Side-chain substitutions in a minibinder against the RuvA C-terminal domain

The starting design is a helical minibinder of 74 residues that lays its first two helices, and the loop between them, against the C-terminal domain protein of RuvA from Leptospira interrogans. All structures and binding outcomes described here come from computation rather than measurement.

Target sequence: MSGSSKESSVILTSLLQSPEEMAFSKKRETVILGLVQLGFEEKTASKEVDKVLKIFSSNDPGEIIREILKSL

Starting design: GLRERAAAFLRIFVENDFSSDEMLNLILAFLEFVQDEDDREELLDEFEEVLDEFDGEEAKRVRRAIRRLRRELS

The two are predicted to dock like this:
């Protein structure tokens, strides 16, 4: 789920998403929401989650949060 | 404070049907982050209060795991 402004790119991406990609996207958004509860701005939370995902190939929300908390 | 915010975070996981393993990993992440023993006890109290609001199997498993952890630490 990119923030792309290209309308046809967004439509195509949505049509090609697997259930697994949609489930992971929802978990990512939920983790970001939880970080906002901790006091993060949404944009900052999104950046921190994506940074961890690039470095660690983890899809476990708890591991993602652990890495973010360590960097504080 | 942090305790209330961490409990809200756990509530979001329960409301979004995360697994008991995912919830436990979140709990453990906060316990690792909060190193003071008295703060950890208060945090676990708050987590149990949140989980008590839910009747799902995953929430029950997490409650049981927390109680087991607290017995082992006492």
């Amino acid at each position: 789920m990119s923030g792309s402004s290209k309308e046809s790119s967004v439509i195509l991406t949505s049509l090609l998403q697997s259930p697994e990609e949609m489930a992971f996207s929802k978990k990512r958004e939920t983790v970001i929401l939880g970080l906002v509860q901790l006091g993060f701005e949404e944009k900052t939370a999104s950046k921190e989650v994506d940074k961890v995902l690039k470095i660690f190939s983890s899809n476990d929300p708890g591991e993602i949060i652990r890495e973010i908390l360590k960097s504080l | 404070g942090l305790r209330e915010r961490a409990a809200a975070f756990l509530r979001i996981f329960v409301e979004n049907d995360f697994s008991s393993d995912e919830m436990l990993n979140l709990i453990l992440a906060f316990l690792e982050f909060v190193q003071d023993e008295d703060d950890r006890e208060e945090l676990l109290d708050e987590f149990e209060e949140v989980l008590d609001e839910f009747d799902g199997e995953e929430a029950k498993r997490v409650r049981r795991a927390i109680r087991r952890l607290r017995r082992e630490l006492s």

On the binder's first helix, Arg5, Phe9, Ile12 and Asn16 follow the target helix that runs from Thr30 to Leu38. On its second, Leu26, Ala29, Phe30 and Phe33 face the target's Ile65, Arg66 and Leu69. Binder Glu22 and Glu32 form salt bridges with target Lys27 and Arg66, respectively. Each variant is compared with the reference, meaning the best design so far. Substitutions always refer to the binder.

The first variant, p.Glu22Gln, alters the second-helix residue that pairs with target Lys27 and rests against Pro61. Its predicted binding is worse than that of the reference, and it cannot be placed reliably on the target. Glutamine keeps the shape of glutamate without its charge, which suggests that the salt bridge helps to position the binder.

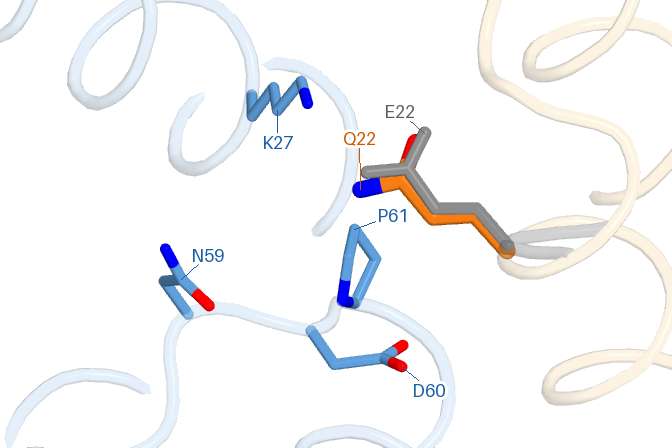
The p.Glu22Gln variant is overlaid on the earlier pose near target Lys27, Asp60 and Pro61, with the old side chain gray, the new one orange and target residues blue. Each close-up shows one of several predicted models, with close polar atoms joined by dashes; the discussion ignores those that don't recur across predictions.

In p.Phe9Leu + p.Phe18Glu + p.Glu32Tyr, the residues replaced are Phe9, which covers target Gly34, Leu35, Leu38 and Ile65; loop residue Phe18, against Lys27, Thr30 and Pro61; and Glu32, the partner of Arg66. The prediction looks like a step backward, with no dependable binding mode. Lost nonpolar surface and a lost salt bridge could both contribute.

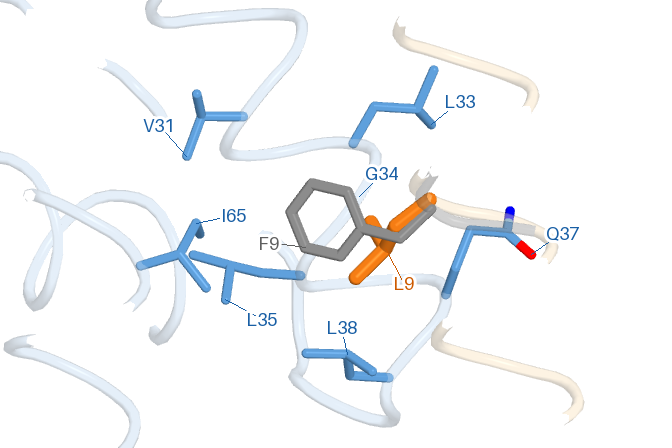
The p.Phe9Leu substitution is overlaid on the earlier pose beside target Gly34, Leu35, Leu38 and Ile65.

The single substitution p.Phe9Ala reduces the ring over target Gly34 and Leu38 to a methyl group. Modelled binding is tentatively reduced, and the binder's position becomes uncertain. In this sequence, the remaining contacts apparently cannot make up for the ring.

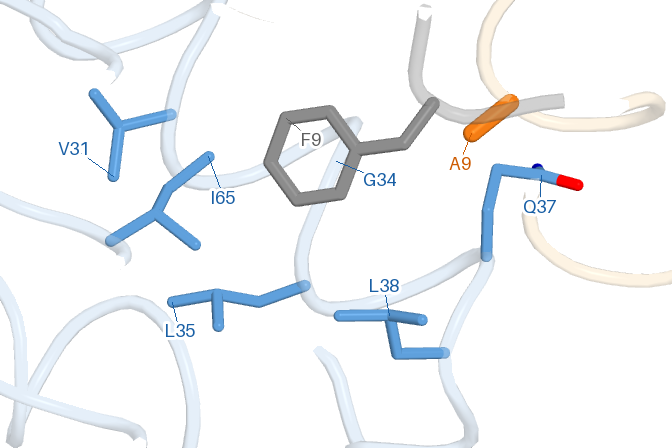
The p.Phe9Ala substitution is shown with target Gly34, Leu35, Leu38 and Ile65.

The variant p.Ala8His + p.Phe18Asn + p.Phe30Met changes a residue that grazes target Gln37, the loop ring beside Pro61, and a second-helix ring against Leu38 and Leu69. Predicted association seems to deteriorate, and no clear arrangement emerges. Removing two aromatic contacts is a plausible cause, although the histidine cannot be excluded.

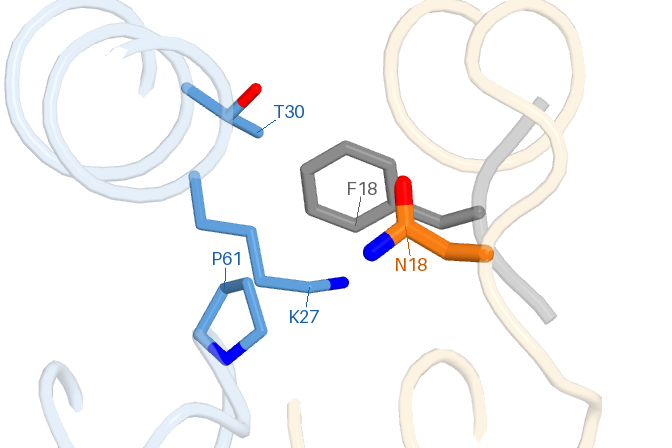
The p.Phe18Asn substitution is shown with target Lys27, Thr30 and Pro61.

With p.Phe18Tyr + p.Phe30Asn, the ring by target Thr30 and Pro61 gains a hydroxyl, and the ring touching Leu38 and Leu69 becomes a small amide. Computed binding is worse than that of the reference, and the complex is poorly defined. Asparagine is a poor chemical match for two leucines, but its effect is not separated from that of tyrosine.

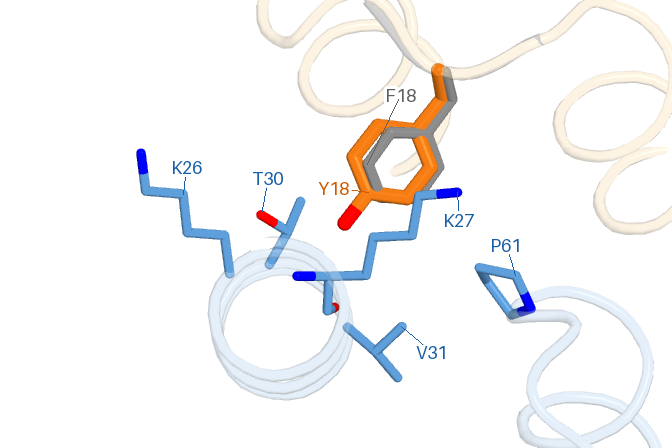
The p.Phe18Tyr substitution is overlaid on the earlier pose near target Lys27, Thr30 and Pro61.

The variant p.Ala8Gly + p.Asn16Arg + p.Phe18Met alters the marginal contact with target Gln37, the first-helix asparagine resting on Thr30, and the loop ring again. In prediction it looks like an improvement, and it becomes the reference. Arg16 hydrogen-bonds to target Thr30, makes a backbone hydrogen bond with Lys26 and reaches Leu33. Met18 lies along Lys26, Lys27 and Thr30, while Gly8 stays peripheral. Arginine's length and hydrogen bonding offer a likely explanation, though the substitutions are only assessed together.

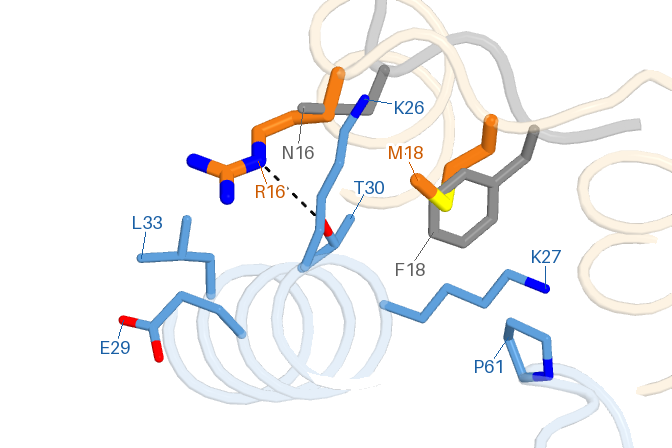
The p.Phe18Met and p.Asn16Arg substitutions are shown with target Lys26, Lys27, Thr30, Leu33 and Pro61.

On this background, p.Phe9Ala + p.Glu22Gln removes both the ring near target Leu38 and the charge facing Lys27. Modelled binding is sharply reduced, and no trustworthy placement remains. Each substitution was unfavorable alone in the starting design, and the new reference evidently cannot absorb the pair.

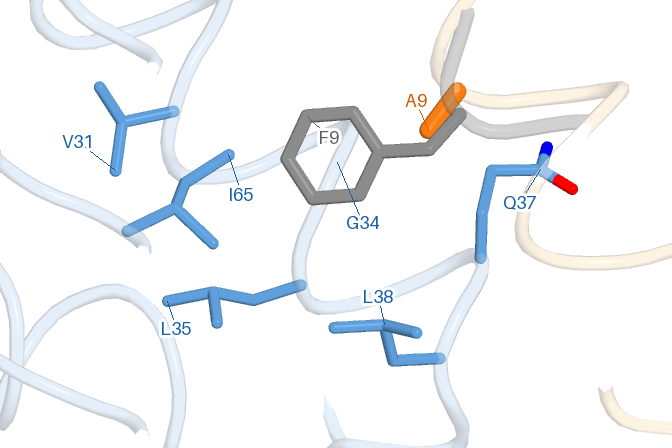
The p.Phe9Ala substitution is shown among target Val31, Gly34, Leu35, Leu38 and Ile65.

In p.Val14Ile + p.Leu28Asp + p.Arg70Ala, first-helix Val14 and fourth-helix Arg70 have no consistent contact with the target, and second-helix Leu28 only brushes its Arg66. Predicted association seems to improve, and all three substitutions are carried forward. The contacts, essentially unchanged, do not explain the gain. Asp28 and the loss of Arg70 make the binder more negative, which might suit a site bearing several lysines and an arginine.

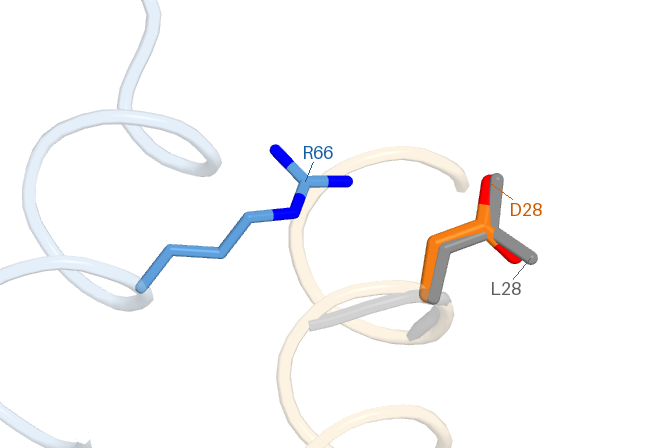
The p.Leu28Asp substitution is shown beside target Arg66.

The substitution p.Ala29Trp puts a large ring system where a second-helix methyl group meets target Ile65 and Arg66. Predicted binding is far worse than that of the reference, with no settled orientation. The helices probably approach too closely here to admit tryptophan.

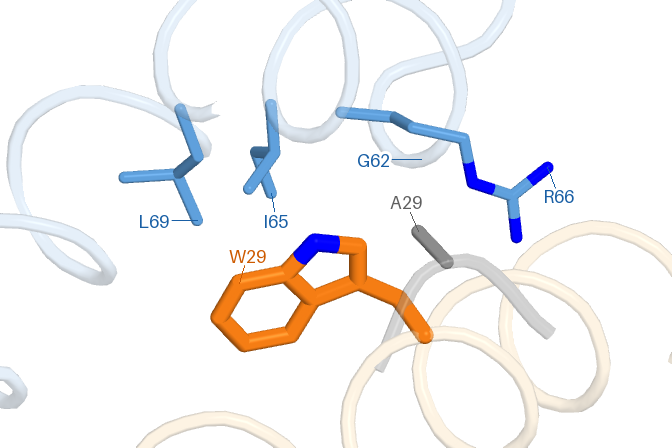
The p.Ala29Trp substitution is shown with target Gly62, Ile65, Arg66 and Leu69.

The variant p.Phe9Asp + p.Leu26Asn + p.Phe33Leu replaces the ring now spanning target Val31, Gly34, Leu35, Leu38 and Ile65, the leucine against Ile65, and the ring against Leu69. The computed result looks like a large step backward, and the binder is no longer placed with confidence. Burying a carboxylate and an amide against nonpolar residues would be costly, and may account for this.

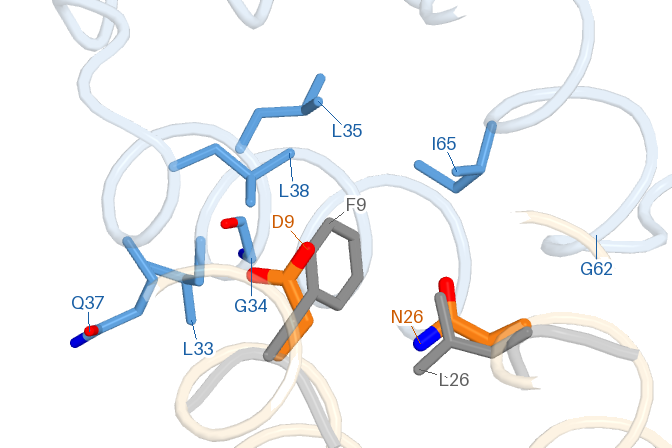
The p.Phe9Asp and p.Leu26Asn substitutions are overlaid on the earlier pose near target Gly34, Leu35, Leu38 and Ile65.

The substitution p.Arg5Val shortens a first-helix residue that touches target Leu38 and hydrogen-bonds to its backbone. Predicted binding is tentatively reduced. Valine still touches Leu38 but cannot form the hydrogen bond, and binder Phe30 and Glu32 lose their packing against Leu38 and Arg66, respectively. Arginine therefore appears to steady more than its immediate surroundings.

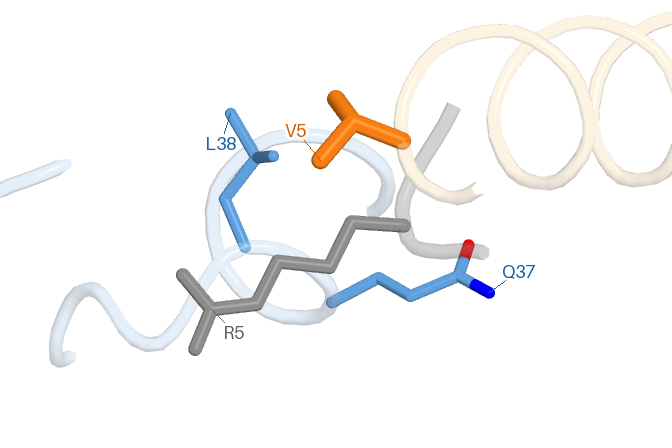
The p.Arg5Val substitution is shown with target Gln37 and Leu38.

Next door, p.Ala6Gln lengthens a residue that only skims target Leu38. Modelled association seems to hold, and the reference is retained. Gln6 remains marginal, and a new contact between binder Phe33 and target Lys70 brings no clear benefit. This edge position appears to have room for glutamine.

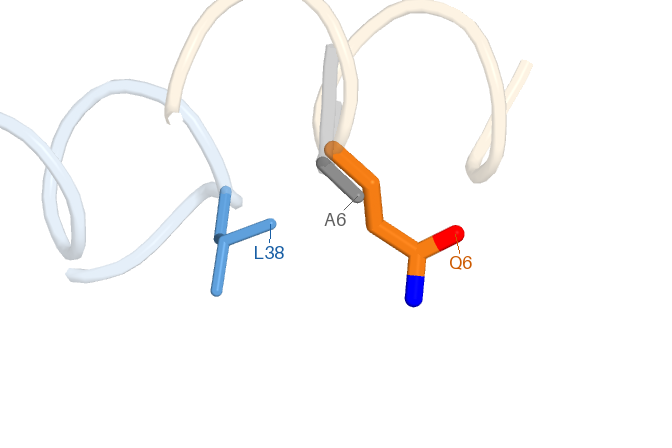
The p.Ala6Gln substitution is shown beside target Leu38.

The variant p.Arg5Trp + p.Ala6Trp + p.Phe33Glu replaces both of those neighbors of target Leu38, together with the ring against Leu69. Its predicted binding is far worse than that of the reference, and its placement is unreliable. Loss of the arginine hydrogen bond and crowding by adjacent tryptophans are plausible causes, while the part played by glutamate is unresolved.

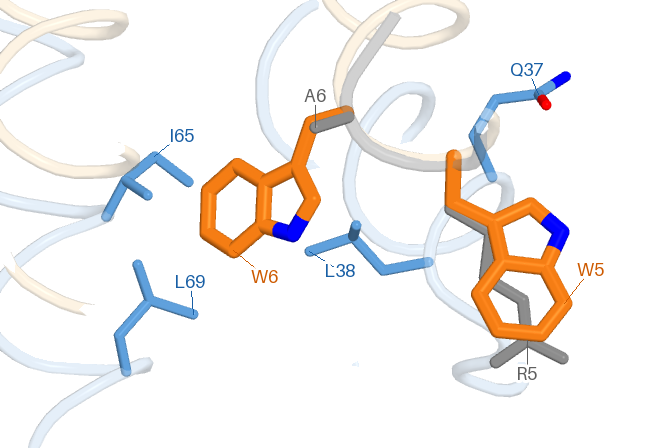
The p.Arg5Trp and p.Ala6Trp substitutions are overlaid on the earlier pose near target Gln37, Leu38, Ile65 and Leu69.

In p.Arg5Pro + p.Glu22Asn, the residues changed supply the hydrogen bond to target Leu38 and the salt bridge to Lys27. The prediction looks like a step backward. Pro5 still touches Leu38 and Asn22 still touches Pro61, but both polar links are gone. This agrees with the single substitutions at these positions, and proline may also disturb the helix.

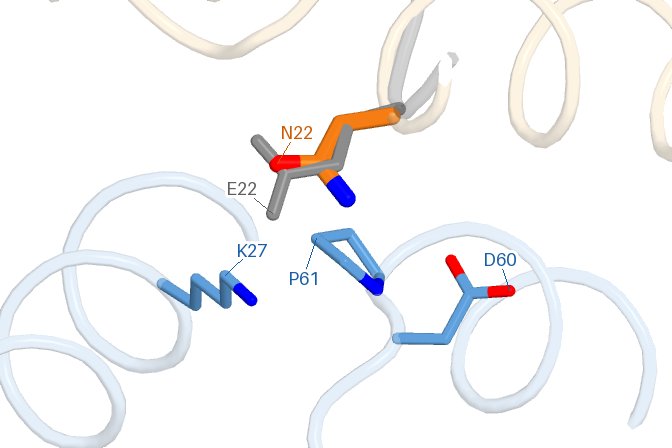
The p.Glu22Asn substitution is shown with target Lys27, Asp60 and Pro61.

The substitution p.Phe9Ala is then applied alone to the current reference, where the ring reaches from target Val31 to Leu38 and across to Ile65. Modelled binding is greatly improved, and this variant becomes the reference. Ala9 only grazes target Gly34 and Gln37. Binder Phe13 gains a contact with Gly62, Met18 trades Lys27 for Pro61, and Glu22 comes near the like-charged Asp60.

The smaller residue may let the binder settle differently, provided other contacts hold it in place. The same substitution was unfavorable in the starting design, which lacked the six substitutions adopted since, and also when Glu22 was neutralized alongside it. Its value thus depends on context, although the enabling substitution is not identified.

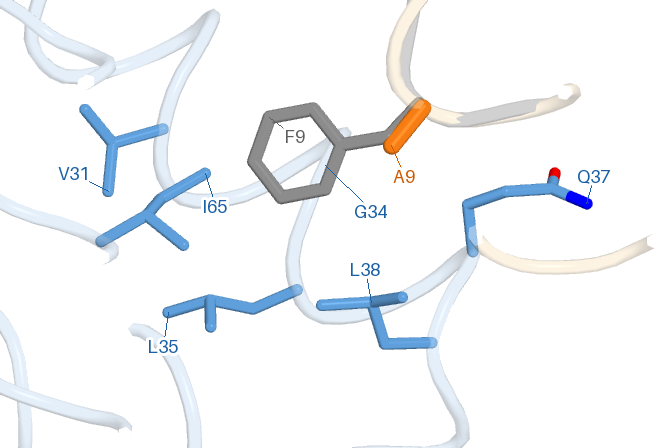
The p.Phe9Ala substitution is shown with target Val31, Gly34, Gln37, Leu38 and Ile65.

The variant p.Phe13Met + p.Asp17Glu + p.Ala29Gln changes the first-helix ring set against target Thr30, Pro61, Gly62 and Ile65, a loop residue just reaching Lys26, and the alanine facing Arg66. Predicted association seems to deteriorate severely, leaving no well-defined complex. Phe13 may matter especially once the Phe9 ring is gone, and glutamine may crowd position 29, as tryptophan seemed to do.

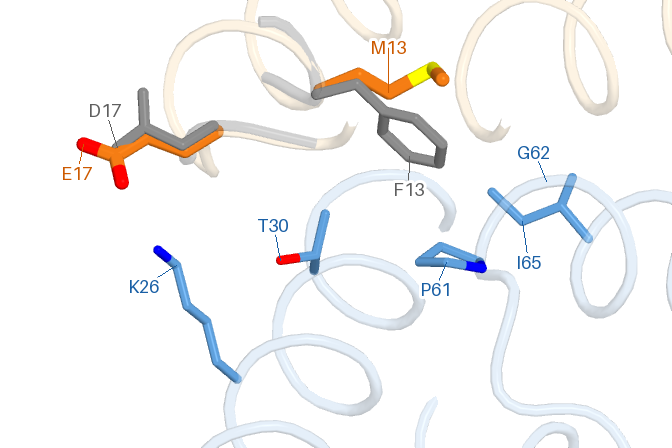
The p.Phe13Met and p.Asp17Glu substitutions are overlaid on the earlier pose near target Lys26, Thr30, Pro61 and Ile65.

In p.Leu2Phe + p.Phe33Glu, first-helix Leu2 has no regular contact with the target, while Phe33 lies against its Leu69. Predicted binding is better than that of the reference, and both substitutions are kept. Phe2 lightly touches target Leu38, and Glu33 preserves the Leu69 contact, presumably through its methylene groups. Neither can be credited alone, but glutamate is tolerated here, which suggests that the tryptophans contributed to the earlier loss.

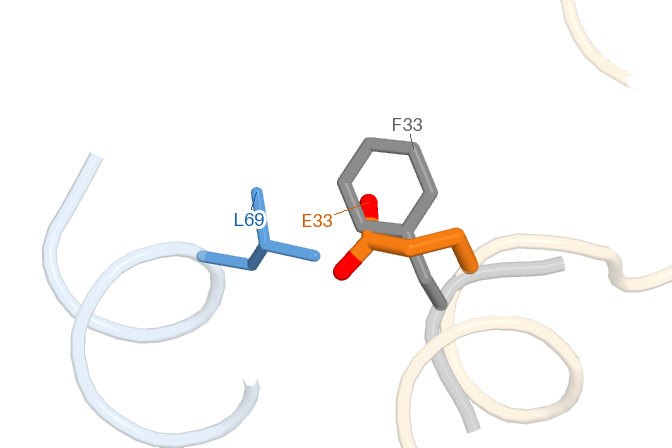
The p.Phe33Glu substitution is shown beside target Leu69.

This last variant is the best design overall. It has a confidently modelled interface and is predicted to bind far better than the starting design, from which it differs by p.Leu2Phe + p.Ala8Gly + p.Phe9Ala + p.Val14Ile + p.Asn16Arg + p.Phe18Met + p.Leu28Asp + p.Phe33Glu + p.Arg70Ala.

Final design: GFRERAAGALRIFIERDMSSDEMLNLIDAFLEEVQDEDDREELLDEFEEVLDEFDGEEAKRVRRAIRRLARELS

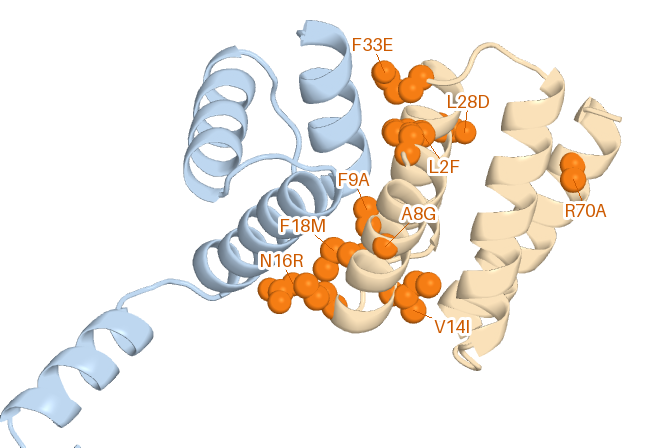
The final complex is shown with the target pale blue, the binder pale orange and side chains that differ from the start as orange spheres.

Against this target, the predictions favor a nonpolar center secured by polar links. Binder Ile12 covers target Leu33 and Gln37, Phe13 and Met18 meet Thr30 and Pro61, Leu26 meets Ile65, and Phe30 meets Leu38 and Leu69. Around them, Arg5 hydrogen-bonds to the Leu38 backbone, Glu22 pairs with Lys27, Asn25 hydrogen-bonds to Asp60, and Arg16 hydrogen-bonds to Thr30 and, in the final model, pairs with Glu29. Single substitutions support Arg5, Glu22 and a small residue at position 29; evidence for the others comes from combined variants or modelled contacts alone.

Alanine is favored at binder position 9 only once the rest of the interface supports it, while positions 6 and 33 can accept polar side chains. The predictions argue against neutralizing Glu22, giving up the Arg5 hydrogen bond, adding bulk at position 29 and, less certainly, placing polar groups at positions 9, 18, 26 and 30.